Target, an addiction module antidote protein from an unclassified Pseudomonas: MKVKEEFKPYDVLDYLDTPEDMAGYLDACLKEDQGDGVLVLKALGNIARAHGMTQISQDMGMDMDSLSKALSNEGNPDLETIMKVIKALGLKLHATT

Starting antibody Fv: VH: EVQLLESGGGLVQPGGSLRLSCAASGFTISNQRMSWVRQAPGKGLELVSDILNSNGVIATYYSDSVKDRFTISRDDSKNTLYLQMNSLRAEDTAVYYCTVVVNLAFGYWGQGTLVTVSS VL: DIQLTQSPSSLSASVGDRVTITCRASQSKKKLNEKRLHWYQQKPGKAPKLLIYRASSLQSGVPSRFSGSGSGTDFTLTISSLQPEDFATYYCQHNSVLSSTFGGGTKVEIK

In silico complex, binder last:
Amino acid sequence: MKVKEEFKPYDVLDYLDTPEDMAGYLDACLKEDQGDGVLVLKALGNIARAHGMTQISQDMGMDMDSLSKALSNEGNPDLETIMKVIKALGLKLHATT
Amino acid sequence: EVQLLESGGGLVQPGGSLRLSCAASGFTISNQRMSWVRQAPGKGLELVSDILNSNGVIATYYSDSVKDRFTISRDDSKNTLYLQMNSLRAEDTAVYYCTVVVNLAFGYWGQGTLVTVSS
Amino acid sequence: DIQLTQSPSSLSASVGDRVTITCRASQSKKKLNEKRLHWYQQKPGKAPKLLIYRASSLQSGVPSRFSGSGSGTDFTLTISSLQPEDFATYYCQHNSVLSSTFGGGTKVEIK
Repeated sequence: MKVKEEFKPYDVLDYLDTPEDMAGYLDACLKEDQGDGVLVLKALGNIARAHGMTQISQDMGMDMDSLSKALSNEGNPDLETIMKVIKALGLKLHATT
Repeated sequence: EVQLLESGGGLVQPGGSLRLSCAASGFTISNQRMSWVRQAPGKGLELVSDILNSNGVIATYYSDSVKDRFTISRDDSKNTLYLQMNSLRAEDTAVYYCTVVVNLAFGYWGQGTLVTVSS
Repeated sequence: DIQLTQSPSSLSASVGDRVTITCRASQSKKKLNEKRLHWYQQKPGKAPKLLIYRASSLQSGVPSRFSGSGSGTDFTLTISSLQPEDFATYYCQHNSVLSSTFGGGTKVEIK
């Protein structure tokens, strides 16, 4: 069976080249999140994998296993961990109305 | 063979609603980035909305001109993309195209469906 | 957001002519990732058709007389020897992670 290679699953990692790309993706997921943080956590996980989990682990001072578990789909990181990940990614949060 | 077939366009009065459909064949839409692009008569191309799924994250985008009035969605069991258009205005008059991202570009396009908003 | 300016907005040319169309990012301080800049052809009454993806890669089935080049803020579509079927409107376009921007288009007409 031949599947056209051009229809590989869309991979957001192909679009996460710059801090601006990362910020845009996170913002879109914040807008879509139902208020429970599920999409936001998945987005942070995707961004972290694109940026390099080892470098984030070093910047945060958090061991790799703990970081990977925290950013997994089943993770439930506290606010401090989330803010540290955002900072390690070179991102800043701003509130608007 | 890859095909995108739009339907649901027509004449509607300002303030009305329409739902556009885009039936896809030759590929599965569930893991693709898909978009609605429109073209007003005599004008250029304008992005209306995007929907994507990457690693279980479903995200949407709407241009400022349609935000809060239009809703993009899809039905994976029917392999069909939708655009619900509410509170239609004269400036929404356009041909609406369905397209899919391939190699980072809009690789395939439907033939379009005309929406006319006129009193 | 990124805005794209195409030049010229229209041109008249003869069969056999070399035609060049430019696309410029409006923000001079920000460079585009050329792998996300693309060119489309649209004939009257028809849907757009992808010609060039990732600034310079030729889409399958597109004649080799079409080529794309450029990086940063300036990109070019070239038709080396214009054919009768090439009279159409051409658009550049950039895909970001969740949004897209199109240039205003360039109409190529028979002289």

Binder residues are marked HC (heavy chain) or LC (light chain) and numbered sequentially along each chain; unmarked residues belong to the target. The site comprises a loop from E6 to Y10, held mainly by HC, and a largely helical surface where LC meets Y15, Y25, A28 and the acidic D17 and D21. All structures and effects on binding are computed rather than measured. Each step mutates the parent sequence, the best design so far.

In step 1, a binder given HC V101P, LC R36S and LC V97P is expected to bind the target no differently. In CDR-L1, serine gives up the arginine's packing against Y15 and salt bridges to D17 and D21. LC P97, lacking an amide hydrogen, loses a backbone hydrogen bond to Y10, while HC 101 still only grazes Y15. New contacts, including a hydrogen bond from HC R33 to Y15, may compensate. The mutations are not kept.

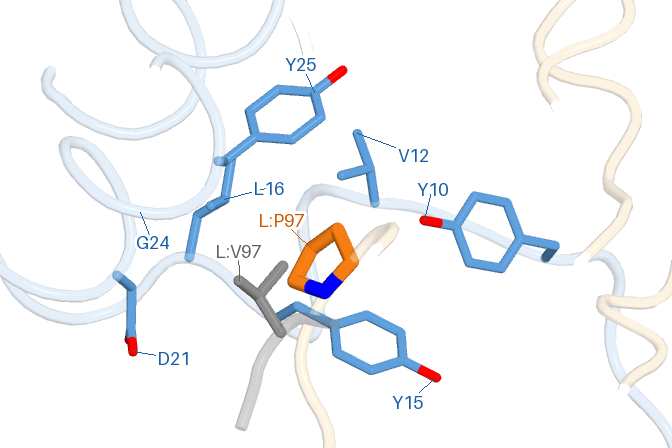
LC V97P, with the old side chain gray, the new one orange, and target residues including Y10, V12, Y15 and Y25 blue. Throughout, dashed lines are the polar contacts of just the one model drawn; the text counts only contacts that most of the models share.

In step 2, the HC F27L, HC L104F and LC L98Q variant is predicted to bind less avidly than the parent sequence. The original residues make nonpolar contacts with F7, Y15 and A28, respectively. Altered shape or polarity may spoil these fits, but the variant cannot be placed reliably on the target, and it is dropped.

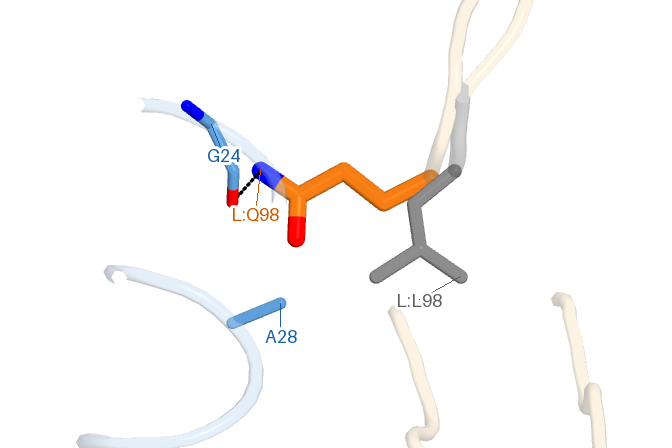
LC L98Q beside target G24 and A28.

In step 3, combining HC N31M, HC Q32W and LC R36H is predicted to reduce affinity sharply, so the parent sequence stands. HC Q32, in CDR-H1, normally hydrogen-bonds to the backbone of F7 and K8, where tryptophan may be too bulky. Without a dependable structure, no single mutation can be blamed.

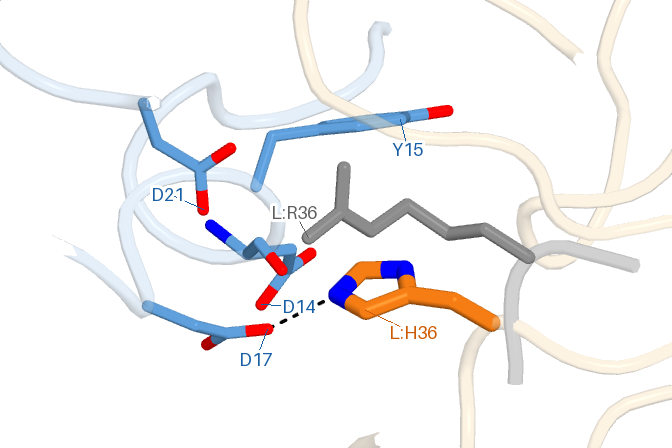
LC R36H with target D14, Y15, D17 and D21.

In step 4, a binder given LC V97E is expected to bind much as before. This CDR-L3 glutamate still lies against V12, Y15 and Y25 and hydrogen-bonds to Y10, suggesting that its methylene groups can stand in for valine. It is not adopted.

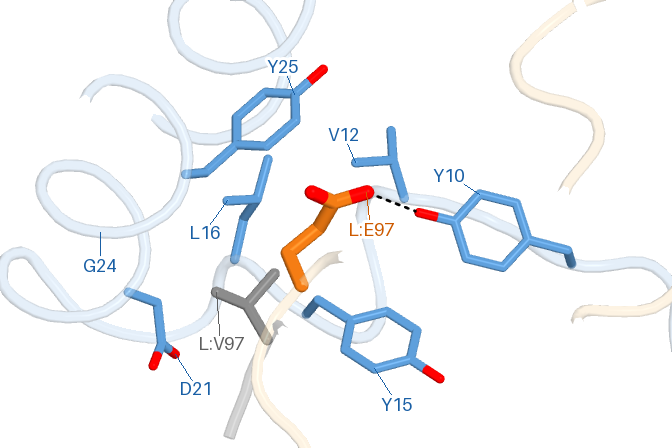
LC V97E among target Y10, V12, Y15 and Y25.

In step 5, the HC N31D variant is predicted to bind about as well as the parent sequence, which is retained. The similarly sized aspartate still rests on P9. The hydrogen bond to Y10 joins backbone to backbone, which probably makes it insensitive to this exchange.

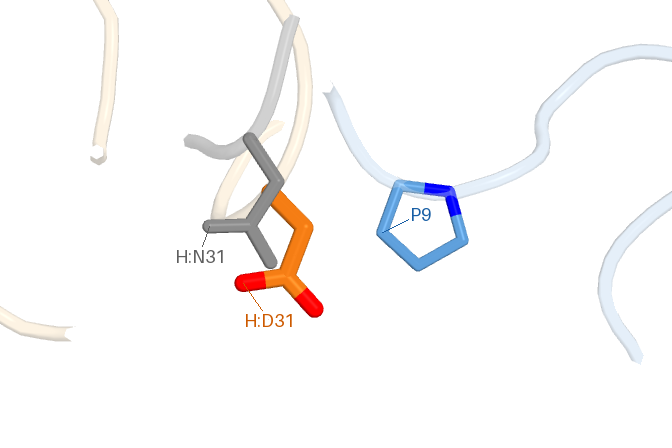
HC N31D next to target P9.

In step 6, HC F27Y is predicted to reduce affinity and is discarded. The CDR-H1 phenylalanine contacts the aromatic F7, and tyrosine adds only a hydroxyl. The modelled complex is too uncertain to explain the loss.

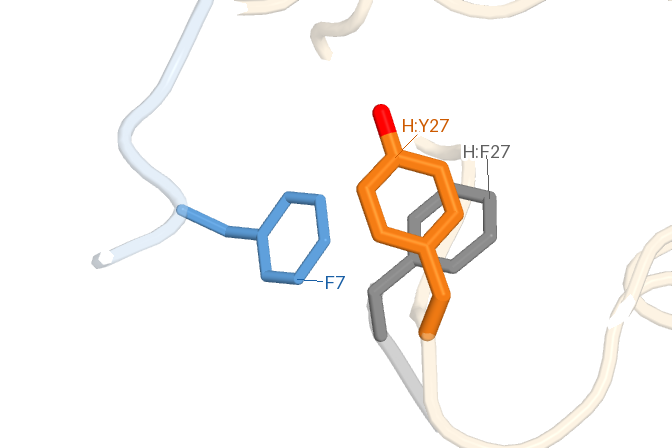
HC F27Y next to target F7.

In step 7, a binder given HC F27Y, HC N31S and HC V57L is expected to bind no differently. Here HC Y27 does contact F7, so tyrosine can fit in some contexts. HC S31 preserves the backbone bond to Y10, and the longer HC L57, in CDR-H2, reaches L39 as well as K42. Either might offset a cost of the tyrosine, but the set is not kept.

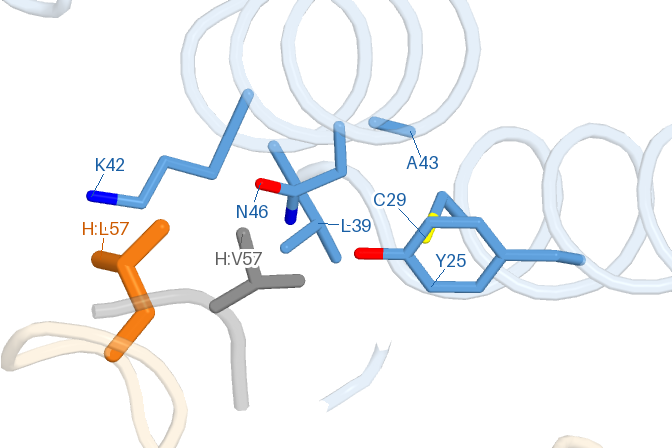
HC V57L near target C29, L39 and K42.

In step 8, the HC N55D, HC G56N and LC K35R variant is predicted to bind more avidly than the parent sequence. Where lysine had no lasting contact, LC R35 forms a salt bridge with D17 and a hydrogen bond to the D14 backbone, a pairing suited to its broad guanidinium group. In CDR-H2, HC N56 adds packing against Y10, while HC D55 loses marginal contact with N46 and R49.

Nearby, HC N53 bonds to the Y10 backbone, HC I58 meets A28 and HC R33 meets Y15, although HC Q32 releases K8. The mutations' contributions cannot be separated, and all three enter the parent sequence.

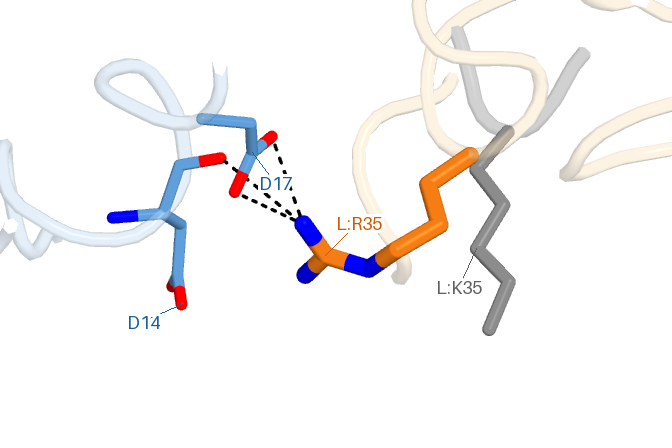
LC K35R with target D14 and D17.

In step 9, a binder given HC Q32A is expected to bind far worse. Alanine can neither hydrogen-bond to the F7 backbone through its side chain nor reproduce glutamine's packing there. The binder shifts, and CDR-H2 loses contacts with Y10 and A28. Glutamine thus appears to position HC on the target loop, and it stays.

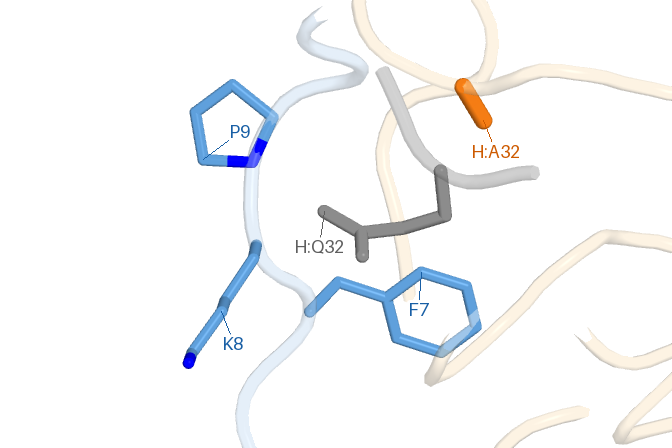
HC Q32A beside target F7, K8 and P9.

In step 10, the LC R36K variant is predicted to bind less avidly than the parent sequence. Lysine maintains the contacts with Y15, D17 and D21 and even adds a bond to the Y15 backbone, so local contacts do not explain the decline. The separation of HC N56 from Y10 may contribute. Arginine is retained.

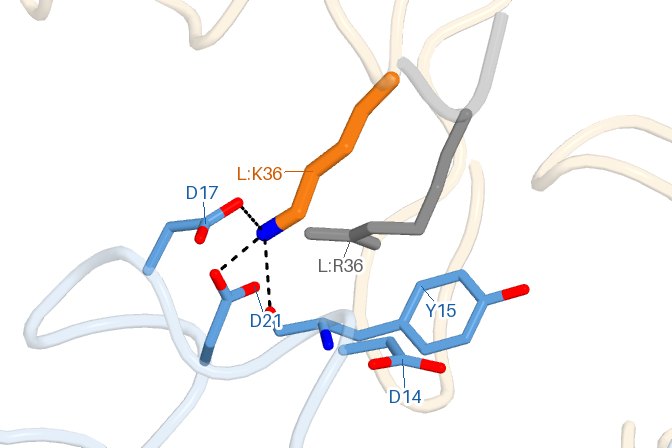
LC R36K with target D14, Y15, D17 and D21.

In step 11, LC S96N is predicted to reduce affinity and is rejected. Either residue only brushes Y15, but HC R33 loses its packing on Y15, and HC N53 and HC N56 disengage from Y10. The larger CDR-L3 side chain may act indirectly by disturbing the HC loops.

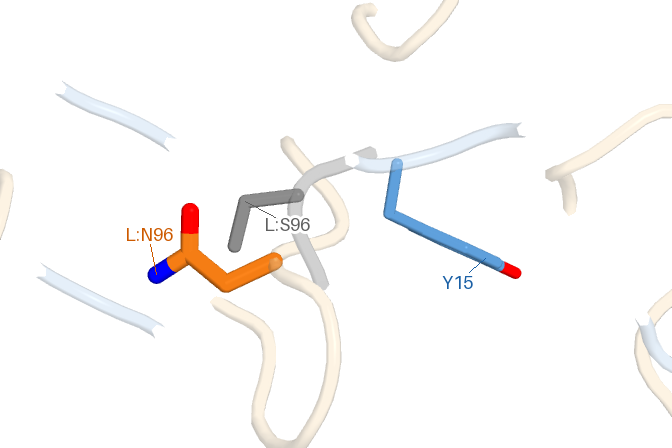
LC S96N near target Y15.

In step 12, a binder given HC N31D, HC R33Y and LC R36L is expected to bind far worse, and the set is dropped. No trustworthy complex emerges. Because HC N31D alone was neutral earlier, suspicion falls on the others: HC R33 normally lies against Y10 and Y15, and leucine at LC 36 cannot pair with the target's carboxylates.

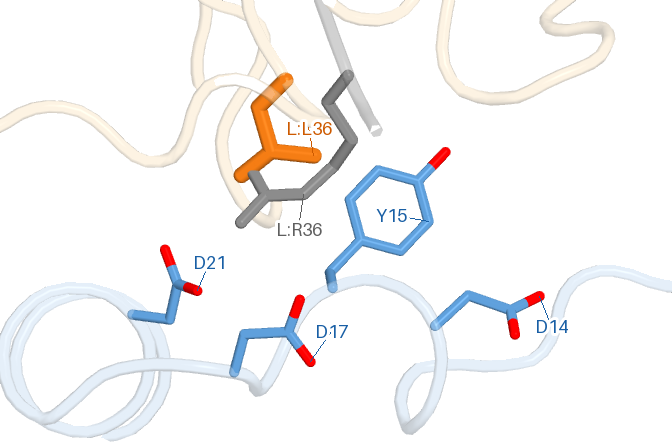
LC R36L with target D14, Y15, D17 and D21.

In step 13, the HC N56G, LC N33S and LC R36K variant is predicted to bind less avidly than the parent sequence. Glycine removes packing against Y10. LC S33 keeps the hydrogen bond to D17 but not the packing, and LC K36 forms a salt bridge only with D21. Since LC R36K is unfavorable alone, the cost of the others is unclear. None is kept.

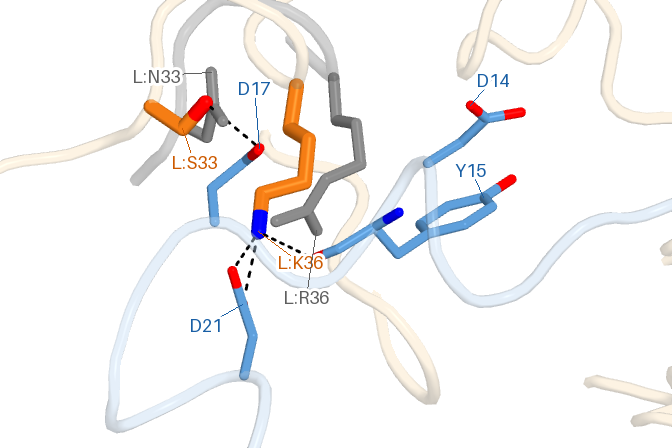
LC R36K and LC N33S with target D14, Y15, D17 and D21.

In step 14, combining HC Y108W, LC R36Q and LC S60K is predicted to reduce affinity. The CDR-H3 tryptophan retains the F7 contact and the hydrogen bond to E6, but no longer packs against E6. Neutral LC Q36 hydrogen-bonds to D21 and the Y15 backbone in place of the salt bridges, and LC K60 makes no stable contact. Poorer packing or charge pairing may be responsible, and the parent sequence stands.

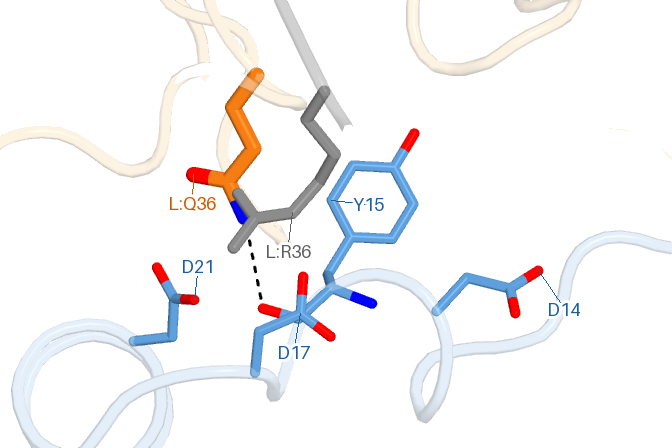
LC R36Q with target D14, Y15, D17 and D21.

In step 15, a binder given HC L52R is expected to bind the target better. Leucine at this CDR-H2 position only packs against Y10, whereas arginine packs and also hydrogen-bonds to it. A long aliphatic stem with a polar tip suits tyrosine, which plausibly explains the gain even though LC R35 loses its bond to the D14 backbone. The mutation joins the parent sequence.

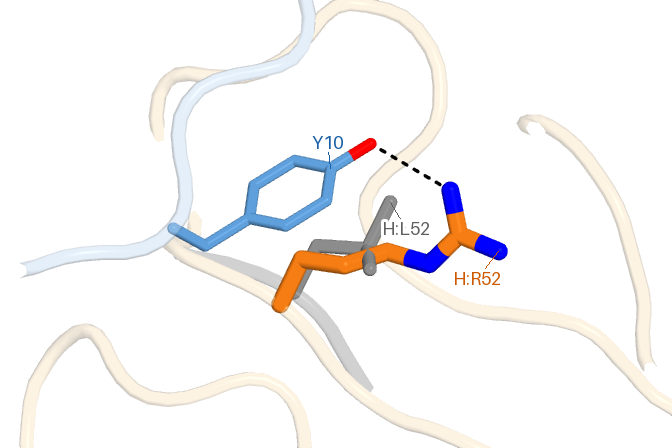
HC L52R beside target Y10.

In step 16, the HC L104M, LC K31Y and LC V97F variant is predicted to bind about as well as the parent sequence. LC Y31 reaches E20, and LC F97 exchanges L16 for D21 and G24 while staying on Y15 and Y25. HC M104 keeps Y15 but loses D14, and LC L98 leaves A28. Gains and losses seem to cancel, and the mutations are not adopted.

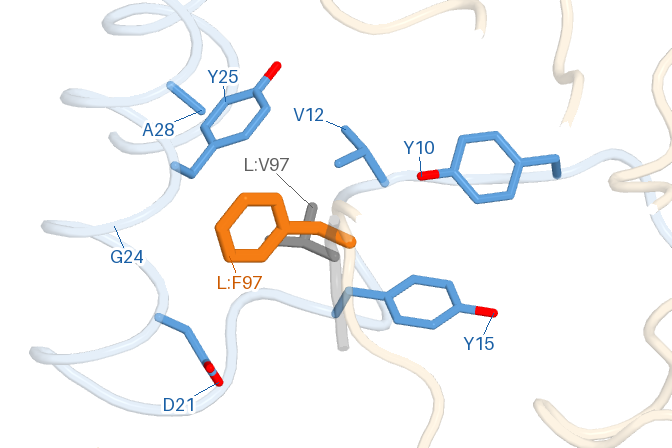
LC V97F among target Y15, D21, G24 and Y25.

The best design carries HC L52R, HC N55D, HC G56N and LC K35R. It is predicted to bind far better than the starting Fv, with moderate confidence in the modelled interface.

Final sequence: VH: EVQLLESGGGLVQPGGSLRLSCAASGFTISNQRMSWVRQAPGKGLELVSDIRNSDNVIATYYSDSVKDRFTISRDDSKNTLYLQMNSLRAEDTAVYYCTVVVNLAFGYWGQGTLVTVSS VL: DIQLTQSPSSLSASVGDRVTITCRASQSKKKLNERRLHWYQQKPGKAPKLLIYRASSLQSGVPSRFSGSGSGTDFTLTISSLQPEDFATYYCQHNSVLSSTFGGGTKVEIK

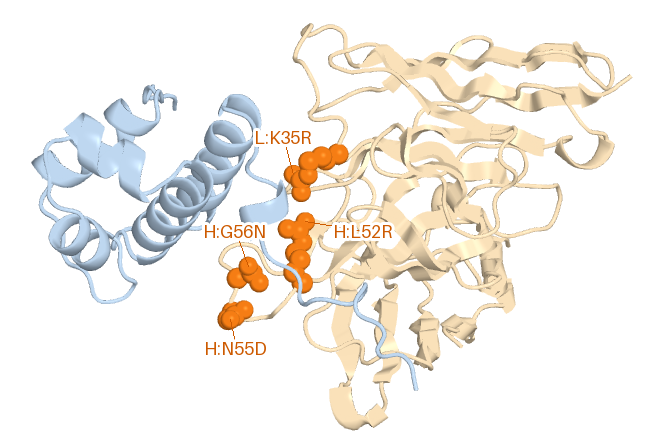
The final complex, with the target pale blue, the binder pale orange, and side chains that differ from the start as orange spheres.

The predictions favor a binder that grips the target loop through both its aromatic rings and its backbone. F7 takes a hydrophobic surround of HC V2, HC F27, HC V100, HC V102 and HC Y108, with glutamine at HC 32 bonding to its backbone. At Y10, they favor arginine at HC 52 for combined packing and hydrogen bonding, alongside HC R33, HC N53 and HC N56. The acidic D17 and D21 are best met by arginines at LC 35 and LC 36, supported by LC N33, while HC L104, LC V97, HC V57 and HC I58 cover the helical surface.

HC 31 accepts small polar residues and LC 97 accepts varied ones, without predicted gain. The changes to avoid are truncating HC Q32 above all, then enlarging LC S96 to asparagine or introducing HC F27Y alone. Replacing LC R36 is also risky: even lysine lowers predicted affinity, and only a serine-containing combination in the starting design preserves it.